A protein surface that mixes oily side chains with charged and polar ones poses an awkward problem. A binder has to cover the oily parts while offering new partners to the polar groups it takes out of water. The site here, on small ribosomal subunit protein uS8 from Solibacter usitatus, was such a mixture, and the starting point was an 83-residue minibinder. Every structure and every effect on binding below came from computational prediction, not from measurement.

Target sequence: MTSDPIADMLTRVRNAIQARHPKVDVPASKLKAEIARILKEEGYITNFKVAEEGAKKTIKIYLKYANNNSPVISAIERVSRPGCRVYVGQTDIPRVLGGMGINILTTPRGVMTGRDAHKEHLGGEILCRVW

Starting binder: QPPPLILDLPPDVTSEAALRRYRDAVPRNLARLDALGYLPAGLDRVILRRPGRSRPEDQIQFVRRDGVWQVDERSYERFRLSQ

Structure prediction before any mutation:
């Protein structure tokens, strides 16, 4: 049962990091692929690929570890969820780890980091934060 | 030589476990940002402090040595033991 597909994605990533796996598979969706894109662009993952496995599409996420086997993602957390959505205005986007981490938002102009949303003068729904 | 980057610890980070997570996360994120070219050129110190405090025991220092960001262990221990 997947009442929150984004929370499911983030839990799979968190579990894979805990186990030090080189990659993790999640059921594909457009929104999940956008989250993966931002994680790659912000340097939290090495890469991702969308692959077809029979009738279903899967996102393969290649996790990133430093030379000391330390995961680059220290935390990845769901913020907005069904039944308790979190929306912010452009001036109310919180900082993560003093600005060193990121928020990932949906906005009227697409999925982006909180920093980019601020630069675009956009608010939106905070999907997750990473640090 | 640029000045240290100063960050405020959220005031509700009070448990030892939460503090350890910040201690470990800061160097990892500094390395990430460094690799992306997002840090000021030549930056080699970051200070995480209790807001509004200036004592050495209210600051955790992170330093870049030989290309690697690390916590200053003495500052972390002093910070952890202080209130």
């Amino acid at each position: 049962m997947t009442s929150d597909p984004i929370a499911d994605m983030l839990t799979r990533v968190r579990n894979a990091i805990q186990a030090r796996h080189p990659k993790v598979d999640v059921p594909a969706s457009k929104l999940k692929a956008e989250i993966a894109r931002i994680l790659k662009e912000e340097g939290y993952i090495t890469n991702f690929k969308v692959a077809e496995e029979g009738a279903k599409k899967t996102i393969k996420i290649y996790l990133k570890y430093a030379n000391n086997n330390s995961p680059v993602i220290s935390a990845i957390e769901r913020v907005s969820r069904p039944g308790c959505r979190v929306y912010v205005g452009q001036t109310d986007i919180p900082r993560v780890l003093g600005g060193m981490g990121i928020n990932i938002l949906t906005t009227p102009r697409g999925v982006m980091t909180g920093r980019d949303a601020h630069k675009e003068h956009l608010g939106g729904e905070i999907l997750c934060r990473v640090w | 030589q640029p000045p240290p980057l100063i960050l405020d610890l959220p005031p509700d980070v009070t448990s030892e476990a939460a503090l350890r997570r910040y201690r470990d996360a800061v160097p990892r994120n500094l390395a990430r940002l460094d690799a992306l070219g997002y840090l000021p050129a030549g930056l080699d110190r970051v200070i995480l402090r209790r807001p509004g405090r200036s004592r050495p025991e209210d600051q955790i220092q992170f330093v870049r040595r030989d290309g690697v960001w690390q916590v200053d262990e003495r500052s972390y221990e002093r910070f952890r033991l202080s209130q």

The binder lay against the target mainly through its first helix. The site included the target's hydrophobic loop residues L97 and M100, the aromatic Y44 and W131, the polar S74, and the helical, oppositely charged E42 and R115.

The first design combined I6T, Y38R and R55S. Binder I6 and R55 had no steady target contact, while Y38, in a loop, only grazed target E42 and R115. Against the target, the combination was predicted to be favorable, and it became the current lead. R38 formed a salt bridge with E42, despite lying near the like-charged R115, while T6 and S55 stayed clear. The new charge pair was the likeliest reason, though the edits were not tested separately.

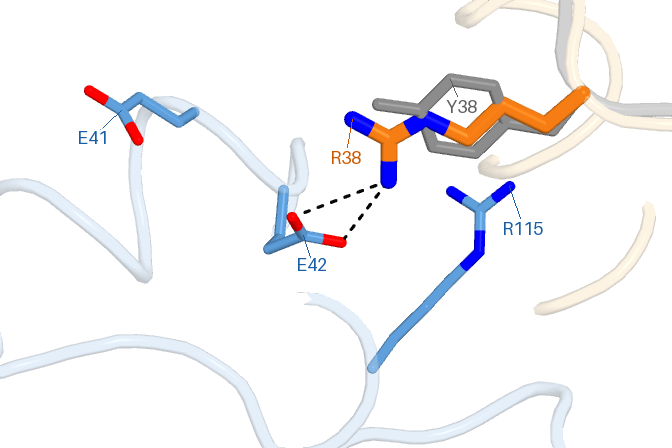
Y38R beside target E41, E42 and R115, with the old side chain gray, the new one orange and target residues blue. The close-ups each come from a single predicted structure, whose polar contacts are dashed; the text counts only contacts that most of the models share.

Onto that lead went V26S, A41K and L81A. Only V26, on the binder's first helix, had touched the target, packing on L97 and M100. The computed verdict was stabilizing for binding, so this became the current lead, carrying all six edits. S26 kept only the M100 contact, and neither other new residue engaged the target. Binder N29 and L48 now also reached M100, while A25 left W131. Perhaps the smaller serine let the binder settle around the methionine.

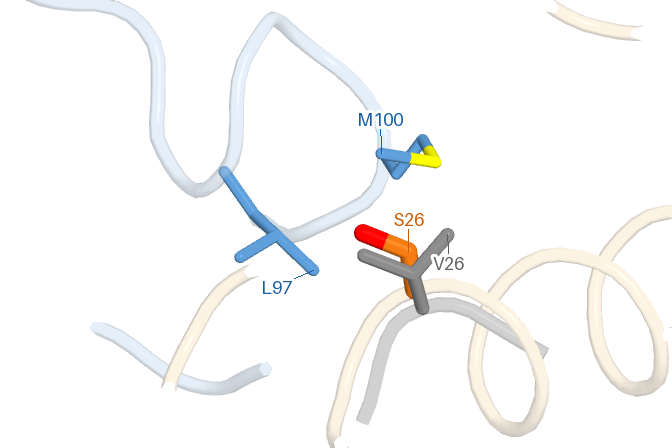
V26S with target L97 and M100.

R21V, N29F and L33M all fell in the binder's first helix. R21 had rested on target W131 and L33 on M100, while N29 hydrogen-bonded to Y44 and packed against L97, M100 and W131. The edits rendered the binder far less potent in the prediction, and the lead stood. V21 moved to L97, F29 touched only M100, and M33 made no steady contact. Binder Y22 found new contacts, but L7 and L30 lost M100. The missing hydrogen bond and rearranged packing probably both mattered.

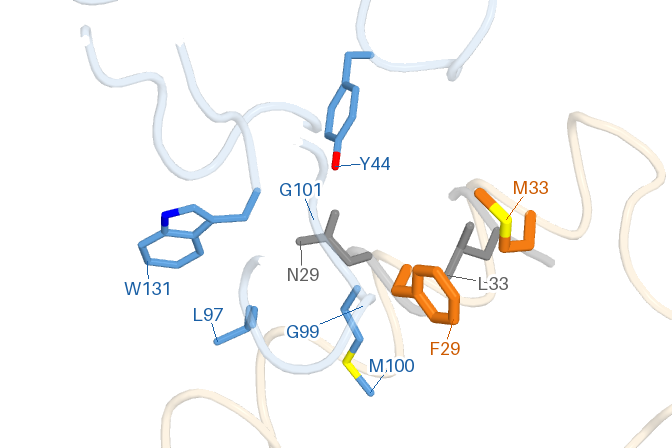
N29F and L33M near target Y44, L97, M100 and W131.

The next design tried L33I, R38G and L48F. Both binder leucines had packed on target M100, L48 from the second strand, and R38 had paired with E42. The predicted effect was strongly unfavorable. I33 and F48 still touched M100, but glycine could offer no salt bridge. Despite new contacts elsewhere, binder L7 and S26 lost M100 and A25 lost L97, suggesting that hydrophobic residues of a different shape may have disturbed the fit.

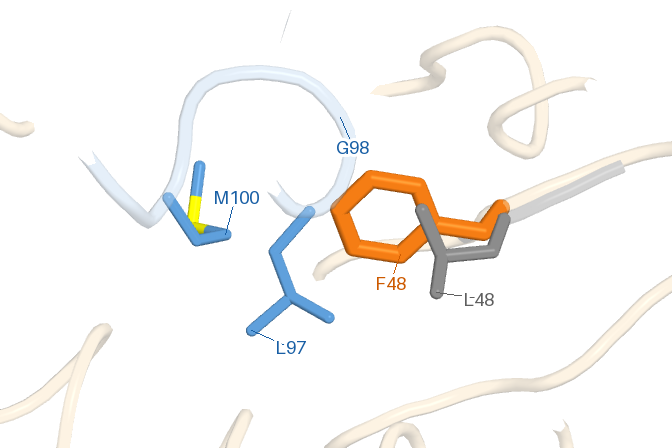
L48F with target L97, G98 and M100.

N29H, L36A and R38Y changed the binder's partner for target Y44, a helix leucine that lay against E42 and G43, and the arginine paired with E42. This variant was computed to be heavily destabilizing for binding. No reliable bound arrangement emerged, so there were no new contacts to read. Shortening the leucine while removing the charge may have left too little support around E42.

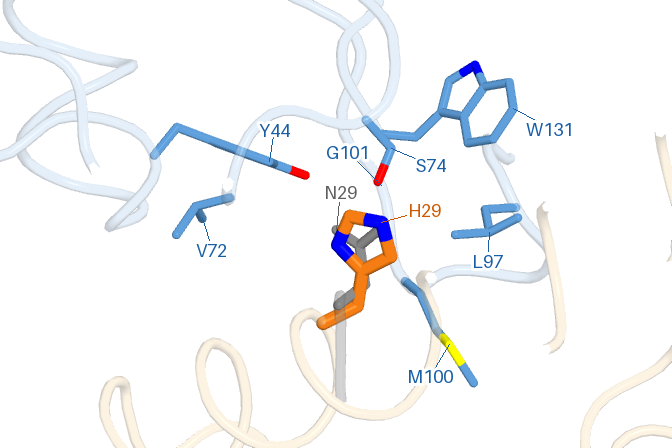
N29H amid target Y44, S74, L97, M100 and W131.

R21S, R28E and R38Q replaced three binder arginines, which had respectively packed on target W131, hydrogen-bonded to S74 and paired with E42. Predicted potency fell sharply. S21 only brushed W131, E28 skimmed the target around S70 and P71, and Q38 grazed R115. Arginine offers reach, a packing surface and hydrogen-bond donors as well as charge, and these shorter replacements apparently could not do the same jobs.

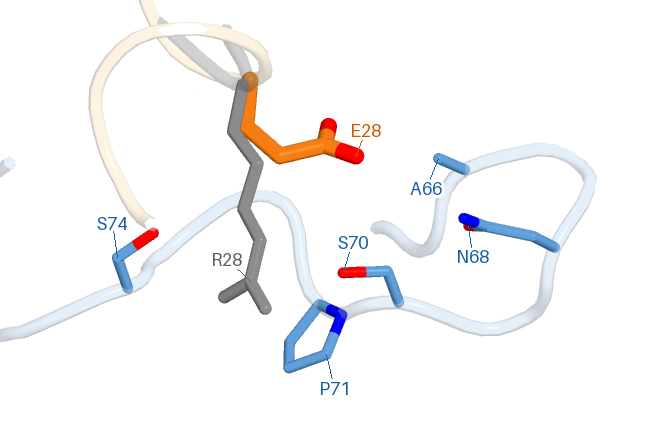
R28E near target A66, N68, S70, P71 and S74.

Then came A25V, R32Y and L33I. Binder A25 had touched target L97, and L33 had touched M100. Between them on the helix, R32 hydrogen-bonded to Y44 and the backbones of E42 and M100, formed a salt bridge with E42, and packed on G43 and Y44. For binding, the set was predicted to be very unfavorable, and the model could not place the binder with confidence. Tyrosine could hardly reproduce that network, though the two beta-branched residues may also have strained the helix.

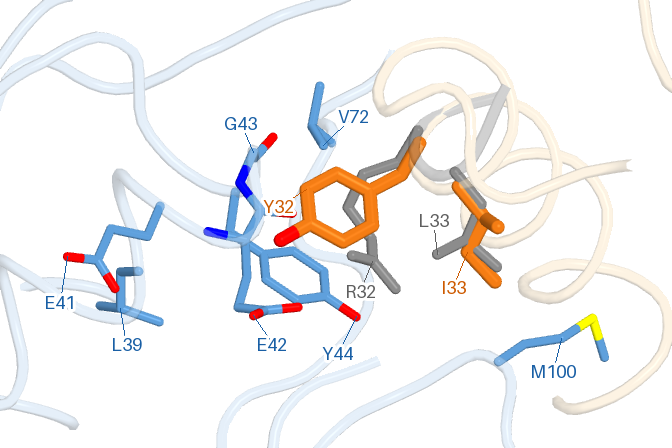
R32Y and L33I, with the variant laid onto the earlier design's pose, near target E42, G43, Y44 and M100.

S26V, N29R and L48V edited three binder residues that all contacted target M100, with N29 also bonding to Y44. The modelled verdict was severely destabilizing, with no dependable pose. Valine at 26 had been compatible with the starting complex, so a long, charged arginine in N29's largely hydrophobic surroundings was the more natural suspect, possibly along with the shortening at 48.

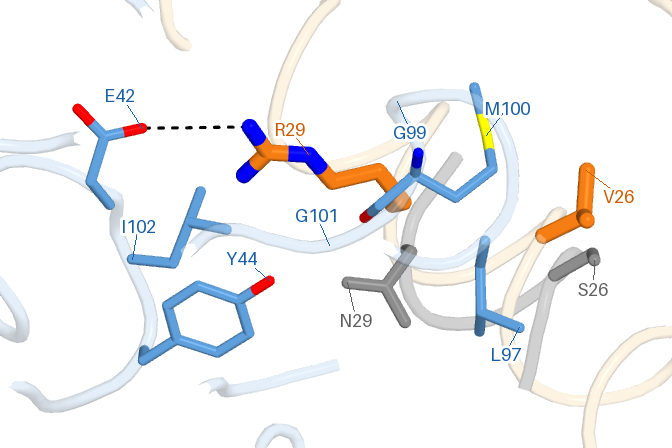
N29R and S26V near target Y44, L97 and M100.

Another design joined R21V, R32F and L36H. These binder positions had supplied packing on target W131, the polar network around E42 and Y44, and packing on E42 and G43. The edits left the binder much less potent by prediction, and its position on the target was unresolved. Phenylalanine has neither charge nor side-chain hydrogen-bond donors, so it could not have served R32's polar partners.

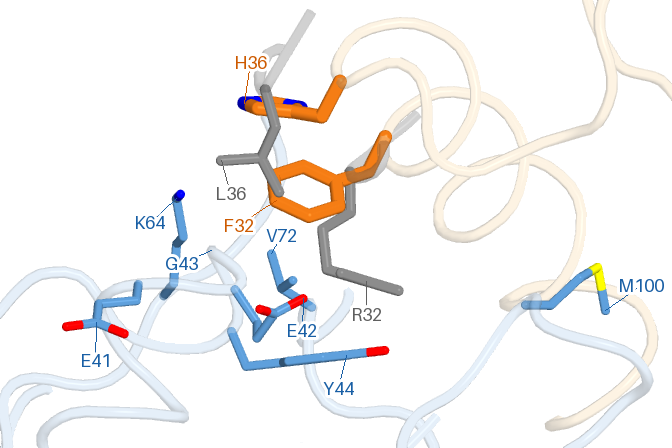
R32F and L36H near target E42, G43, Y44 and M100.

With L7E, R28S and R38E, the changes fell on a binder strand residue that packed on target M100 and on the arginines bound to S74 and E42. The computed result was markedly unfavorable. E7 formed a salt bridge with target R95 and touched G98, E38 paired with R115, and S28 scarcely reached S74. However, binder R32 lost its salt bridge to E42, and A25 and S26 lost their packing. The new charge pairs apparently did not repay what was given up.

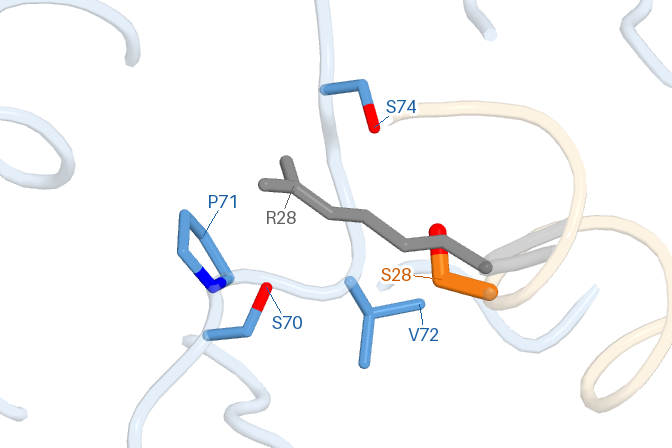
R28S with target S70, P71, V72 and S74.

P2S, D24R and R38Y came next. Binder P2 and D24 had no steady target contact, whereas R38 paired with E42. The variant was predicted to be destabilizing for binding, though not drastically. S2 and R24 stayed off the target, and Y38 again only grazed E42 and R115. This mirrored the first design and strengthened the case for that salt bridge, although indirect effects of the other edits remained possible.

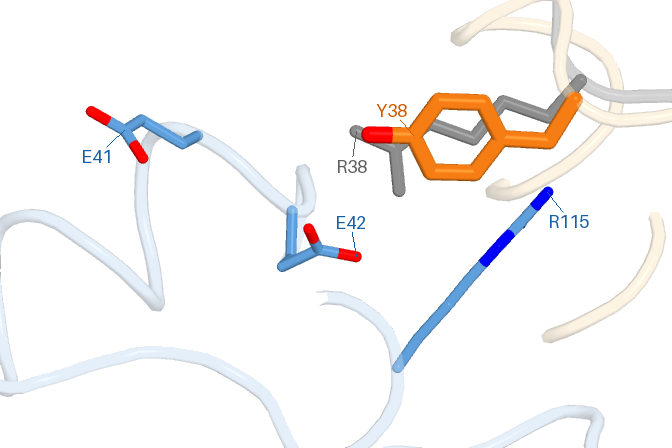
R38Y beside target E41, E42 and R115.

R28F, R32K and L36F ran along one face of the binder helix, where the old residues had met target S74, the E42 and Y44 region, and E42 and G43. They made the binder far less potent in the model, which found no convincing pose. Lysine kept the charge at 32 but lacked arginine's flat, branched hydrogen-bonding head. That may have mattered, as may the two bulky rings beside it.

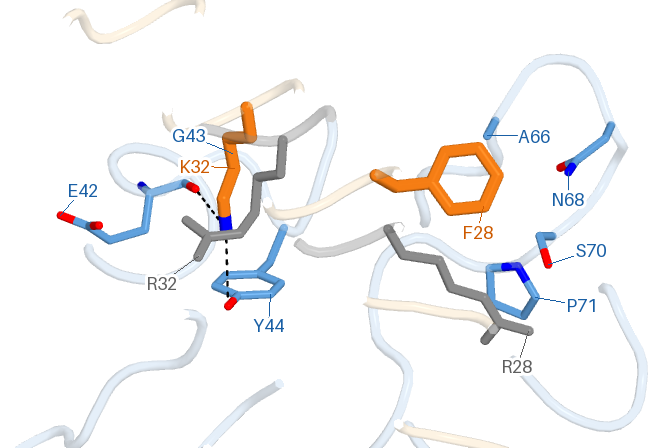
R32K and R28F near target E42, Y44, S70 and P71.

In R28Q, R32Y and R38D, the binder gave up the arginine bonded to target S74 and both arginines paired with E42. The prediction was strongly unfavorable, and no trustworthy complex formed. The target's glutamate had lost its positive partners and could now face an aspartate, a plausible source of repulsion.

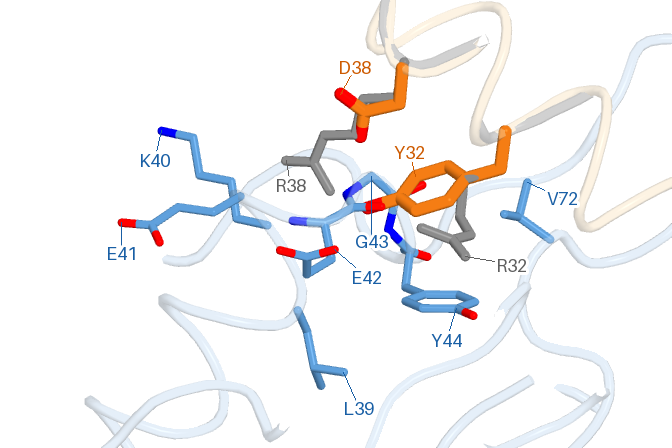
R32Y and R38D, with the variant laid onto the earlier design's pose, near target E41, E42 and Y44.

L7I, Y22F and R28Y altered binder residues that had contacted target M100, L97 and S74, respectively. The computed verdict was greatly destabilizing. The binder shifted: I7 touched L97 and M100, F22 moved to W131, and Y28 hydrogen-bonded to K64 and packed on A66 and V72. Binder R21, A25 and S26 lost their packing, and D12 approached the like-charged target E77. The new contacts seemed to come at the price of a poorer overall seating.

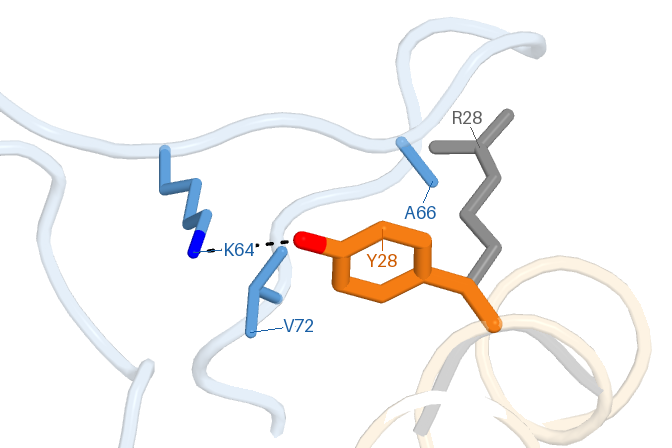
R28Y with target K64, A66 and V72, with the old binder laid onto the new pose.

Y22M, R32D and L36M changed the binder's tyrosine on target L97, its arginine between E42 and Y44, and its leucine on E42 and G43. Expected potency dropped steeply, with no credible placement. A short, negative aspartate was probably ill suited to a spot lined by a glutamate and backbone carbonyls, although the methionines could have contributed.

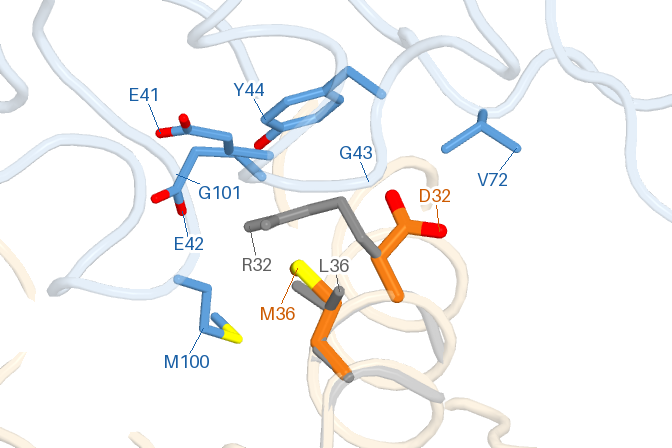
R32D and L36M, with the variant laid onto the earlier design's pose, near target E42, Y44 and M100.

The following design carried Y22A, N29Y and Q59G. Binder Y22 had packed on target L97, N29 had bonded to Y44 amid hydrophobic neighbors, and Q59, in a strand, had no steady contact. The modelled effect was very unfavorable, and the pose was too uncertain to interpret. Lost packing at 22, crowding at 29 or a strand loosened by glycine could each have played a part.

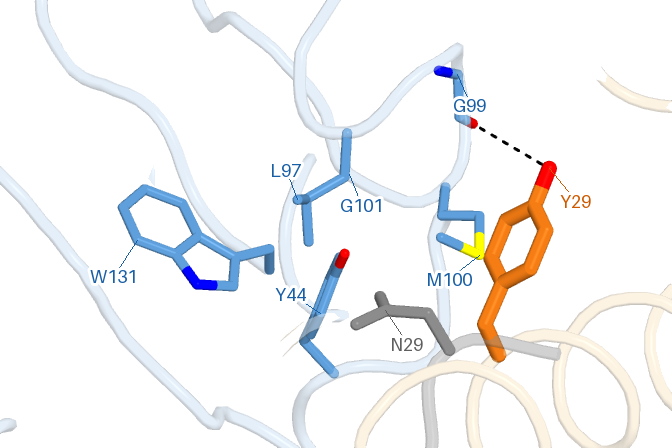
N29Y amid target Y44, L97, M100 and W131.

N29Q, L36Q and R38K replaced the binder's partner for target Y44 and two residues that met E42. This variant was predicted to be strongly destabilizing for binding. Yet Q29 hydrogen-bonded to Y44, S74 and the V72 backbone, Q36 bonded to the E41 backbone, and K38 paired with E42. Position 29 did lose M100, and binder R32 lost its salt bridge. Those losses may have outweighed the added bonds, but the contacts did not clearly explain so large a fall.

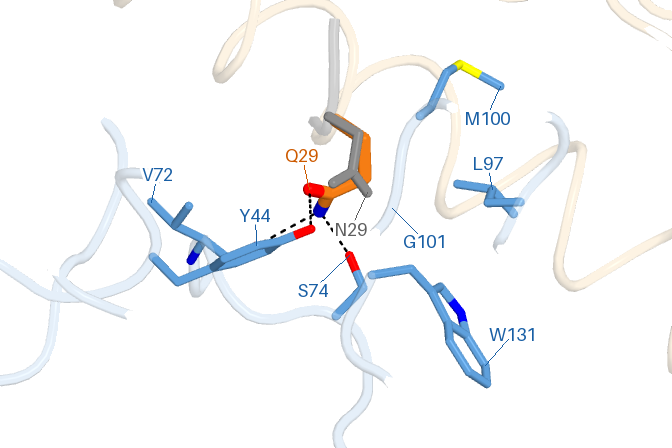
N29Q with target Y44, V72, S74, L97 and W131.

S26V, N29H and R38Y revisited binder positions that had engaged target M100, Y44 and E42, respectively. The edits rendered the binder far less potent in the prediction. V26 still touched M100, H29 kept its hydrophobic contacts but bonded to S74 instead of Y44, and Y38 hydrogen-bonded to E42 and packed on R115. Some packing was rearranged, and neither R32 nor position 38 now formed a salt bridge with E42. Losing those and the bond from 29 to Y44 probably hurt.

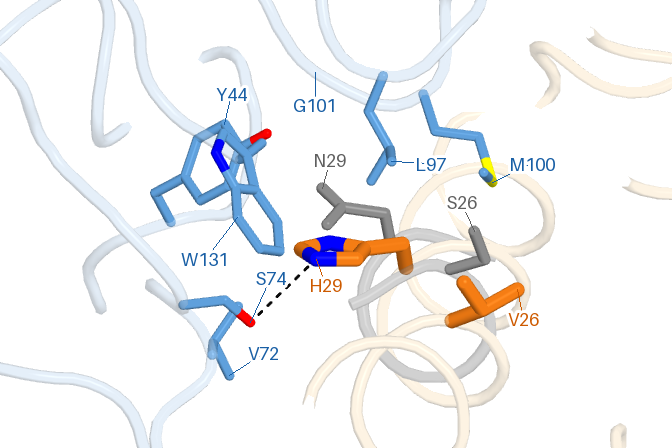
N29H and S26V near target Y44, S74, L97, M100 and W131.

The best design overall was therefore the second, carrying I6T, V26S, Y38R, A41K, R55S and L81A. It was predicted to bind better than the start, with a confidently modelled interface.

Final binder: QPPPLTLDLPPDVTSEAALRRYRDASPRNLARLDALGRLPKGLDRVILRRPGRSSPEDQIQFVRRDGVWQVDERSYERFRASQ

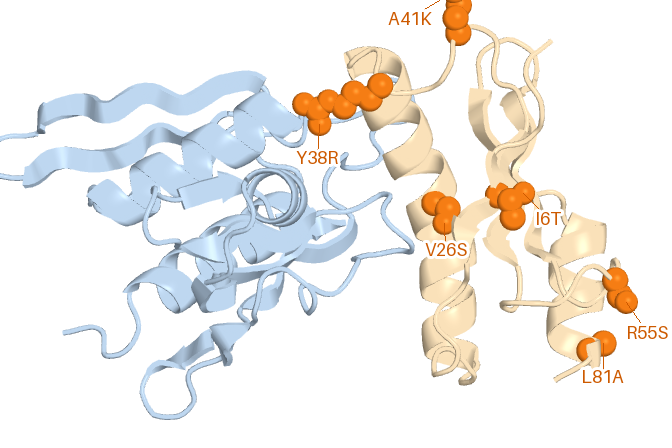
The final complex, with the target pale blue, the binder pale orange and side chains that differ from the start as orange spheres.

The predictions favored a binder that covered the target's hydrophobic patch and anchored itself with precise polar contacts alongside. Target M100 was surrounded by binder L7, L30, L33 and L48, with a small serine at 26. Binder Y22 and A25 covered L97, and R21 rested on W131. Asparagine suited position 29, bonding to Y44 while fitting among L97, M100 and W131. At the polar edge, the predictions favored arginine at 32 for E42, Y44 and the nearby backbone, arginine at 38 for E42, arginine at 28 for S74, and leucine at 36 against E42 and G43.

The clearest things to avoid were replacing R32, which always coincided with the loss of a reliable pose, and enlarging N29. Designs that removed the positive charge at 38 or reshaped the leucines around M100 also fared worse in prediction. Because edits came in groups, these preferences were inferences, but new salt bridges and hydrogen bonds did not compensate when the existing network was disturbed.